# Fitting a helical minibinder to a phage integrase

How can a binder grip a surface that mixes oily side chains, exposed backbone and charge? This site on a phage integrase from Gammaproteobacteria sets leucines and isoleucines beside glycines, asparagines and arginines, so a partner must bury hydrophobic surface without stranding polar groups.

Target sequence: MNPPRTFEEVIIPYLQHARQHQRSYETTVHRIKPLREYFAGRVVNDLGGQDIRGYGAHRLDAGASPATINRELAALSAAINHCN

Starting binder, 85 residues: MTKEEKKKLNKKLLEKILFIYSIIFEVKNISLFSKNKKFGKAIQKIADEYFSEMDEELEDKESLEKYLKIGEKYKKKLKKEIEEL

Computed backbone of the complex, before any changes:
Amino acid sequence: MNPPRTFEEVIIPYLQHARQHQRSYETTVHRIKPLREYFAGRVVNDLGGQDIRGYGAHRLDAGASPATINRELAALSAAINHCN
Amino acid sequence: MTKEEKKKLNKKLLEKILFIYSIIFEVKNISLFSKNKKFGKAIQKIADEYFSEMDEELEDKESLEKYLKIGEKYKKKLKKEIEEL
Repeated sequence: MNPPRTFEEVIIPYLQHARQHQRSYETTVHRIKPLREYFAGRVVNDLGGQDIRGYGAHRLDAGASPATINRELAALSAAINHCN
Repeated sequence: MTKEEKKKLNKKLLEKILFIYSIIFEVKNISLFSKNKKFGKAIQKIADEYFSEMDEELEDKESLEKYLKIGEKYKKKLKKEIEEL
């Protein structure tokens, strides 16, 4: 059983990894920023599909395109994969 | 493409994206993956294929229509796996 992890505990190692490779760091930071704002303080183990749909609706209302939202969600998925 | 046409395509695309990611994220939540590892591995394989196909940043009509086709393809794949659970 993996211990509970906050959103920040998942994202920080992923950002450190992206910084070390430099090719994608700036893009990764920009994609992660709205995720950090929306999910601040949440425990990843408590998140489900409803939270993903809420994020999508929130970002659309803020003016993000679906393609942008897709890339942000892909970054979230990659960050979770990095921790597992 | 007109603003209205782009808005309609974007709404359809977002619906497919959110469906796909809601399933992918449920599987990546450890509780679902731990309960059924065979299902979790099947969904992860589909997710990896989806990620590799949805890698472009173009937002013209042709690109949006391509993404809609990819989204529908993977929505069907995910629905089939869920039905077999």

All structures and outcomes here are computed, and none rests on a binding measurement. Each design mutates the baseline, the best binder so far. Mutated residues always belong to the binder, and the residues they touch belong to the target.

## The interface helices and their connecting loop

Q: On helix 2, Phe51 rests on target Ser77, while Leu58 has no steady partner. What does F51M/L58E do?

A: The modelled interaction gets much stronger, and this design becomes the baseline. Met51 lies against target Ala74, and Glu58 makes no steady contact. Flexible methionine may fit better, and glutamate may suit an exposed position, but their effects cannot be separated.

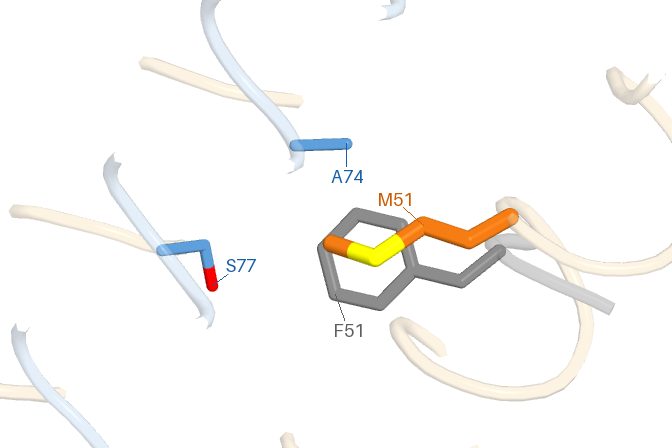
F51M beside target Ala74 and Ser77, with the old side chain gray, the new one orange and target residues blue. Throughout, dashed lines are the polar contacts of just the one model drawn; only those that persist from model to model count as bonds in the text.

Q: Leu18 on helix 1 covers target Ile52, Arg53 and Gly56, and Leu32 in the loop touches target Asn84. How does L18S/L32F fare?

A: It is predicted to be neutral, so the baseline stays. Ser18 keeps only Arg53, and Phe32 has no steady partner. Binder Leu14 and Lys28 gain contacts with target Gly56 and Ile80 respectively, perhaps compensating.

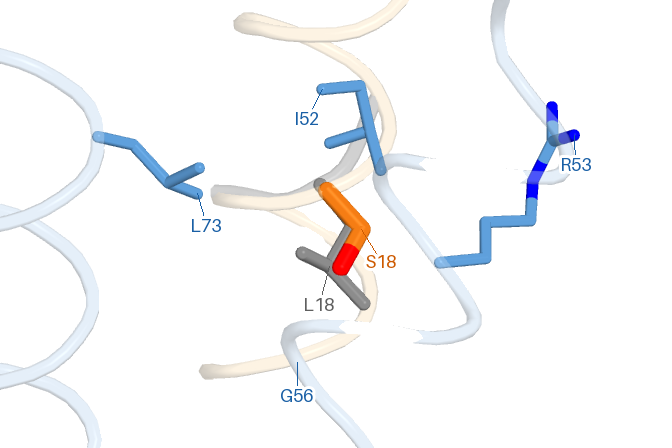
L18S with target Ile52, Arg53, Gly56 and Leu73.

Q: Ile17 on helix 1 sits against target Pro66 and Asn70, while Glu56 on helix 2 grazes target Ala67 and Arg71. What follows from I17L/E56R?

A: The design scores far below the baseline, with no reliable binding arrangement. Leucine's different branching may fit poorly, or the new arginine may repel target Arg71.

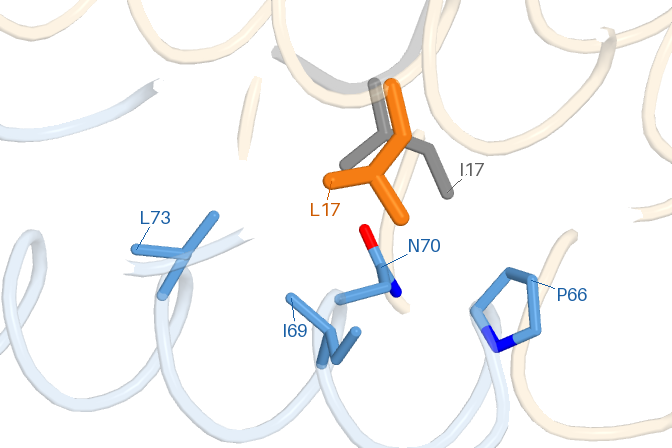
I17L with target Pro66, Ile69, Asn70 and Leu73.

Q: Lys28, at the end of helix 1, hydrogen-bonds to target Asn81, and Lys35 in the loop has no steady partner. What about K28H/K35Q?

A: This pair comes out far behind in the prediction. His28 only brushes target Ile80 and Asn84, and Gln35 stays free. The binder shifts, pulling its Leu13 and Ile17 off target Pro66, which may cost more than the lost hydrogen bond.

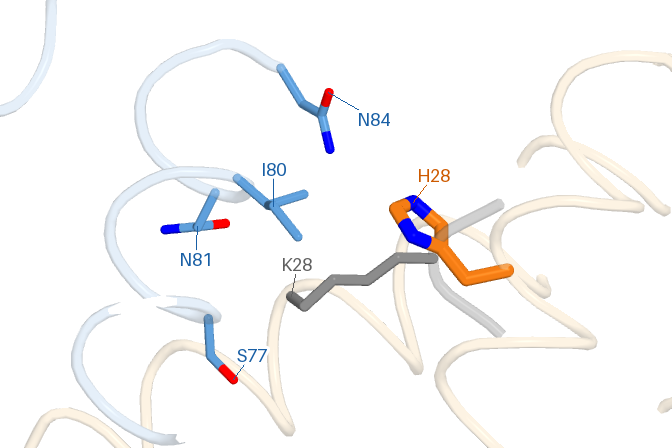
K28H with target Ser77, Ile80, Asn81 and Asn84.

Q: Leu32 touches target Asn84, and Met54 on helix 2 skims target Asn70. What happens with L32F/M54F?

A: The modelled interaction gets much weaker. Phe32 again lacks a partner. Phe54 presses on target Ala67 and Asn70, with a backbone hydrogen bond to Arg71, while binder Tyr50 loses its bond to Asn70. Since L32F appeared in a neutral pair, the bulky ring at 54 is the likelier cause.

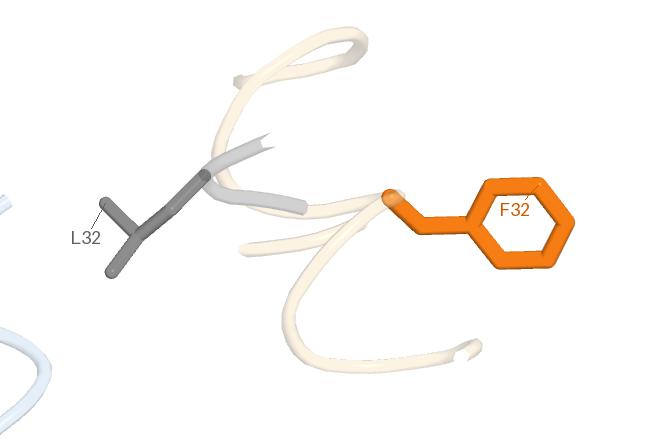
L32F, with the old binder overlaid on the new pose and no target residue near enough to draw.

## Helix 1 along the hydrophobic surface

Q: On helix 1, Lys16 has no steady contact, while Phe25 lies on target Ile52, Leu76, Ser77 and Ile80. What is the effect of K16A/F25M?

A: It is predicted to be beneficial and becomes the baseline. Ala16 stays clear of the target. Met25 keeps Ile52, Leu76 and Ile80 and reaches Leu47 and Gly48. A flexible chain may follow this hydrophobic patch well, though alanine could also help by favoring the helix.

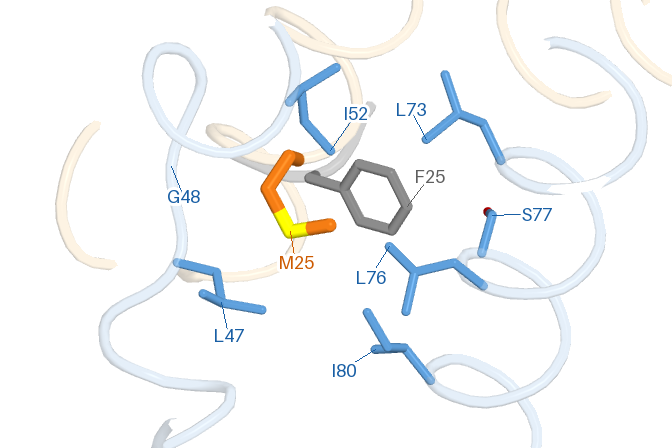
F25M with target Leu47, Gly48, Ile52, Leu73, Leu76, Ser77 and Ile80.

Q: Met25 fills that patch, and Glu59 on helix 2 forms a salt bridge with target Arg71. Where does M25P/E59R land?

A: It lands far below the baseline in the prediction, without a dependable pose. Proline probably disrupts helix 1, and arginine would turn attraction to target Arg71 into repulsion. Either might suffice.

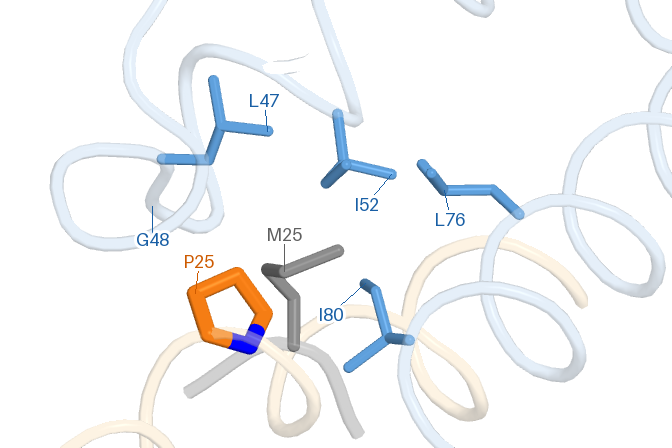
M25P with target Leu47, Gly48, Ile52, Leu76 and Ile80.

Q: Leu18 now touches target Gly56, and Glu56 of the binder has no steady partner. How does L18F/E56Q compare?

A: It scores below the baseline. Phe18 adds contact with target Arg53 and Gln56 stays free, but binder Leu14 loses target Ile69. The ring may be too bulky to let the helix settle.

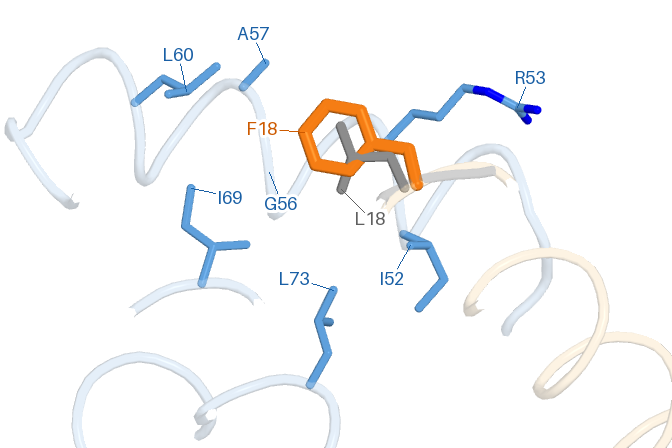
L18F with target Ile52, Arg53, Gly56, Ala57, Leu60, Ile69 and Leu73.

Q: Lys28 lies along target Ser77 and Ile80 and hydrogen-bonds to Asn81, while binder Glu56 is unengaged. What does K28T/E56Q bring?

A: The modelled interaction is about unchanged, and the baseline stands. Thr28 merely grazes target Ile80 and Asn84, and Gln56 makes a backbone hydrogen bond with target Arg71. The bond to Asn81 thus seems dispensable, and suspicion in the previous design falls on L18F.

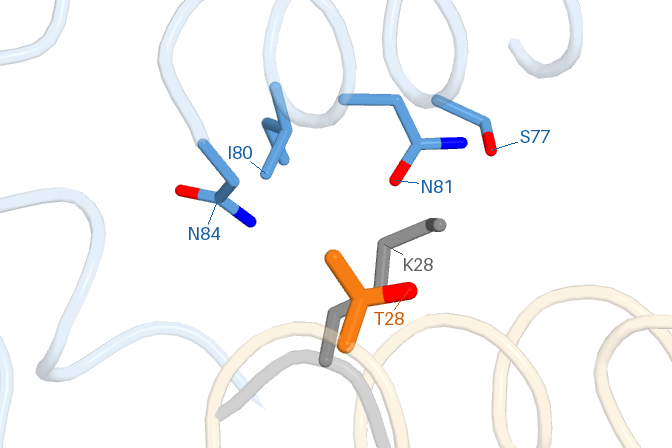
K28T with target Ser77, Ile80, Asn81 and Asn84.

Q: Leu18 rests on target Gly56, and neighboring Phe19 skims target Arg53. What comes of L18R/F19M?

A: The pair is predicted to be strongly deleterious, and no trustworthy pose emerges. A long, positive side chain near target Arg53 plausibly brings crowding and repulsion, though F19M may contribute.

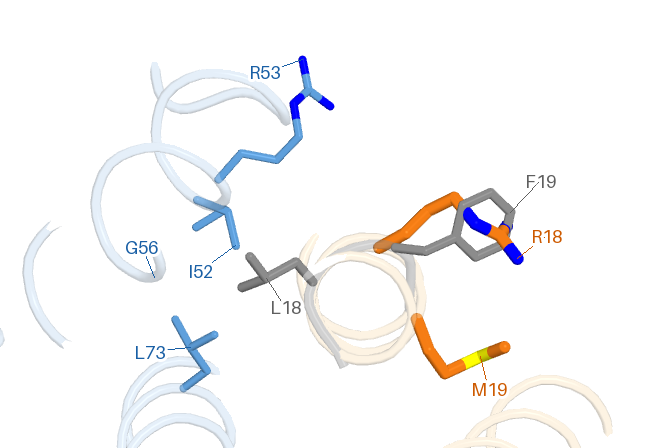
L18R/F19M with target Ile52, Arg53, Gly56 and Leu73.

Q: Leu14 on helix 1 nestles among target Leu60, Pro66 and Ile69, and Lys28 meets target Ser77, Ile80 and Asn81. How does L14Y/K28L do?

A: It comes out far behind in the prediction. Tyr14 keeps those partners and adds hydrogen bonds to the backbone of target Gly56 and Ala57. Leu28 retains its packing but loses the Asn81 bond. Because Thr28 lost that bond harmlessly, the contacts do not readily explain the drop.

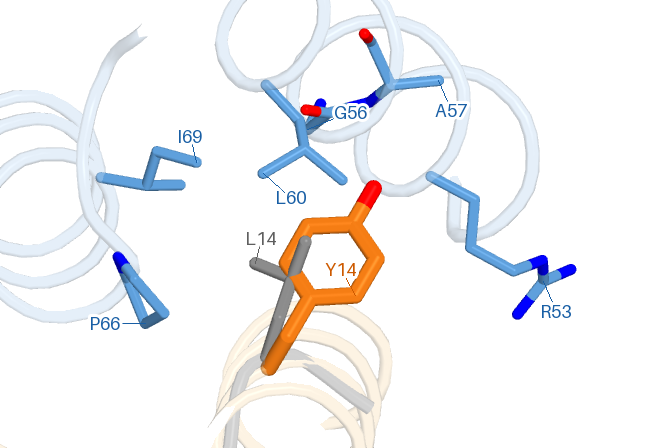
L14Y with target Arg53, Gly56, Ala57, Leu60, Pro66 and Ile69.

Q: Leu18 touches target Gly56, and Glu59 pairs with target Arg71. What does L18M/E59L yield?

A: It scores far below the baseline and cannot be placed with confidence. Leucine cannot form the salt bridge, and the longer methionine may crowd target Gly56, so both mutations are suspects.

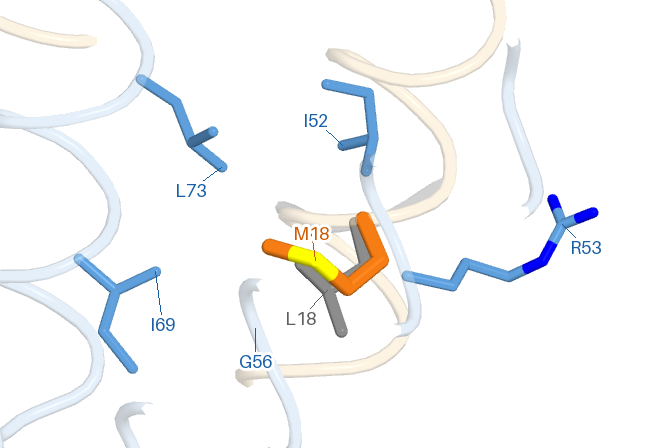
L18M with target Ile52, Arg53, Gly56, Ile69 and Leu73.

Q: Met25 spans the target patch from Leu47 to Ile80, and Glu58 grazes target Arg71. What results from M25F/E58K?

A: The prediction is neutral, so neither mutation is kept. Phe25 regains its earlier partners, Lys58 has none, and binder Glu59 gains a hydrogen bond to target Ser65. The patch apparently accepts either hydrophobic residue, which cautions against crediting Met25 alone for the earlier gain.

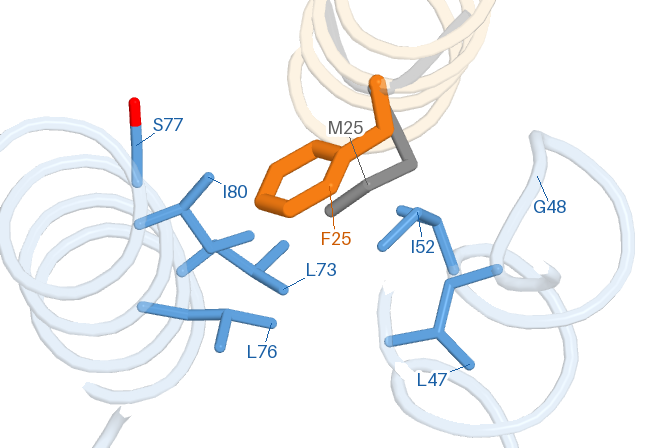
M25F with target Leu47, Gly48, Ile52, Leu73, Leu76, Ser77 and Ile80.

## The polar contacts and their neighbors

Q: Tyr21, midway along helix 1, lies on target Leu73 and Ala74, while Glu57 on helix 2 now has no steady partner. What does Y21H/E57A change?

A: The design comes out ahead in the prediction and becomes the baseline. His21 keeps both contacts and hydrogen-bonds to target Asn70, while Ala57 stays free. Binder Tyr50 and Met54 close against Asn70, and Glu58 against target Arg71. The smaller polar ring may let helix 2 approach, though E57A could share the credit.

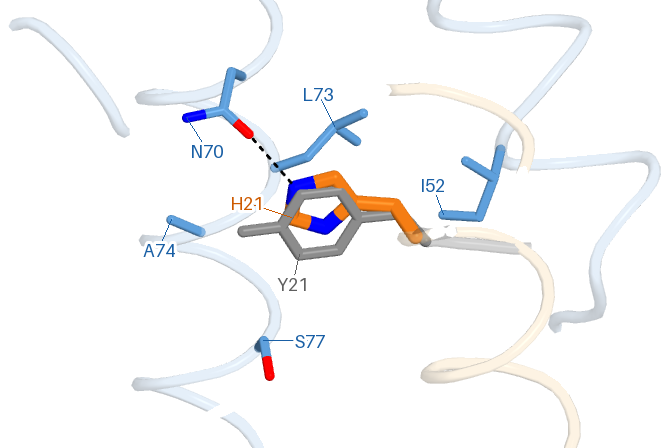
Y21H with target Ile52, Asn70, Leu73, Ala74 and Ser77.

Q: Leu18 meets target Gly56. In the loop, Asn29 touches target Asn45 and hydrogen-bonds to the backbone of Val44 and Leu47. How does L18M/N29V turn out?

A: The modelled interaction weakens sharply. Met18 touches target Arg53 and Gly56, and Val29 keeps only Asn45. Valine's side chain cannot hydrogen-bond, which probably loosens the loop, but L18M also appeared in another poorly scoring design.

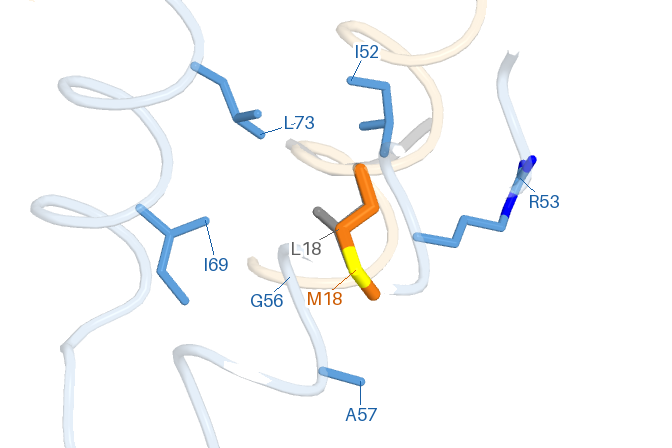
L18M with target Ile52, Arg53, Gly56, Ala57, Ile69 and Leu73.

Q: Asn10, early in helix 1, touches target Pro66, and Glu58 now forms a salt bridge with target Arg71. What about N10L/E58L?

A: It scores far below the baseline. Leu10 still touches Pro66, Leu58 moves to target Ala67 and Asn70, and binder Asp55 takes over Arg71. Binder Leu14 loses Pro66, and His21 loses target Ala74. Since lysine at 58 was tolerated, an unsettled helix 1 may matter more than the lost charge.

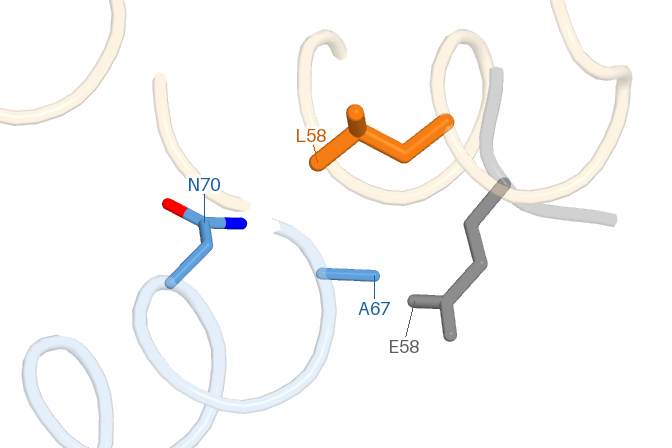
E58L with target Ala67 and Asn70, the old binder overlaid on the new pose.

Q: On helix 1, Ile24 brushes target Ser77, while Glu26 covers target Gly48 and Gly49 and hydrogen-bonds to the latter's backbone. What does I24E/E26L produce?

A: It is predicted to be strongly deleterious. Glu24 only skims target Ala74, Leu26 has no steady contact, and binder Ser22 also loses its bond to Gly49. The exposed backbone there probably needs polar partners, though the new charge at 24 may hurt too.

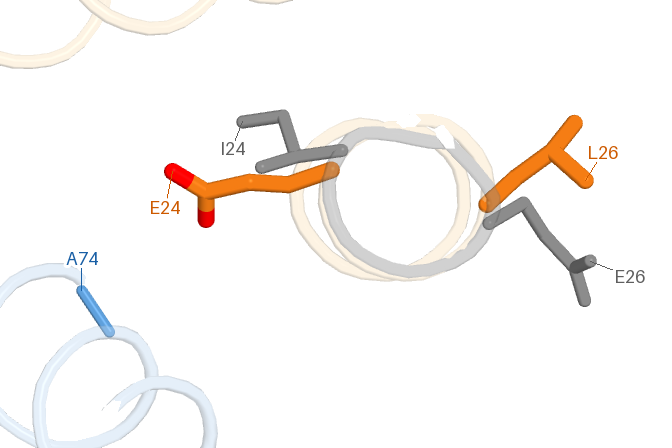
I24E/E26L with target Ala74, the old binder overlaid on the new pose.

Q: His21 hydrogen-bonds to target Asn70 and lies on Leu73 and Ala74, while Asn29 holds the target backbone at Val44 and Leu47. How does H21I/N29E fare?

A: It falls far behind in the prediction, with no convincing pose. Isoleucine offers neither a ring nor a hydrogen-bonding side chain, and glutamate cannot donate hydrogen bonds as asparagine does. Either loss could be responsible.

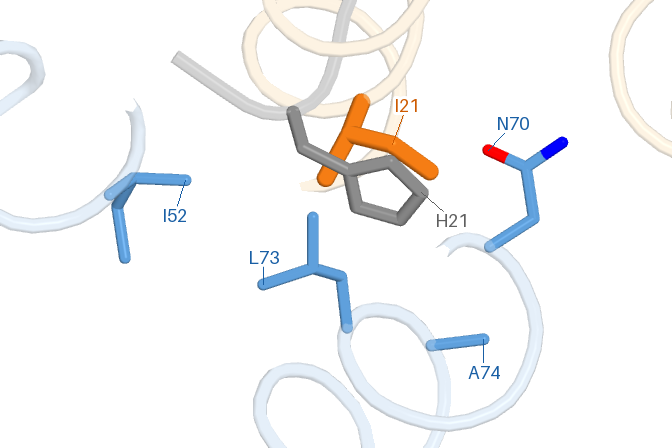
H21I with target Ile52, Asn70, Leu73 and Ala74.

## The whole interface

The best design carries K16A/Y21H/F25M/F51M/E57A/L58E. It scores far above the start, and its predicted interface is confident.

Final binder: MTKEEKKKLNKKLLEAILFIHSIIMEVKNISLFSKNKKFGKAIQKIADEYMSEMDEAEEDKESLEKYLKIGEKYKKKLKKEIEEL

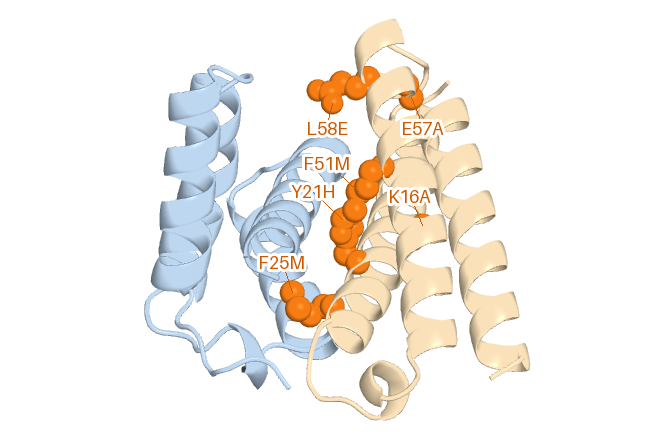
The final complex, with the target pale blue, the binder pale orange and side chains that differ from the start as orange spheres.

The predictions favor a hydrophobic stripe along helix 1: Leu13, Leu14 and Ile17 around target Pro66, a side chain no larger than leucine at 18 over target Gly56, and methionine or phenylalanine at 25 against target Ile52, Leu76 and Ile80. On helix 2, Met51 covers target Ala74.

They also favor polar anchors: His21 and Tyr50 at target Asn70, Ser22 and Glu26 at the target's Gly49 backbone, Asn29 at its Val44 and Leu47 backbone, and an acidic residue near target Arg71. Position 28 accepts lysine or threonine.

Because mutations came in pairs, the warnings are inferences. The predictions disfavor proline within helix 1, large rings at 14, 18 or 54, arginine facing the target's arginines, and hydrophobic replacements for the polar residues at 21, 26 and 29.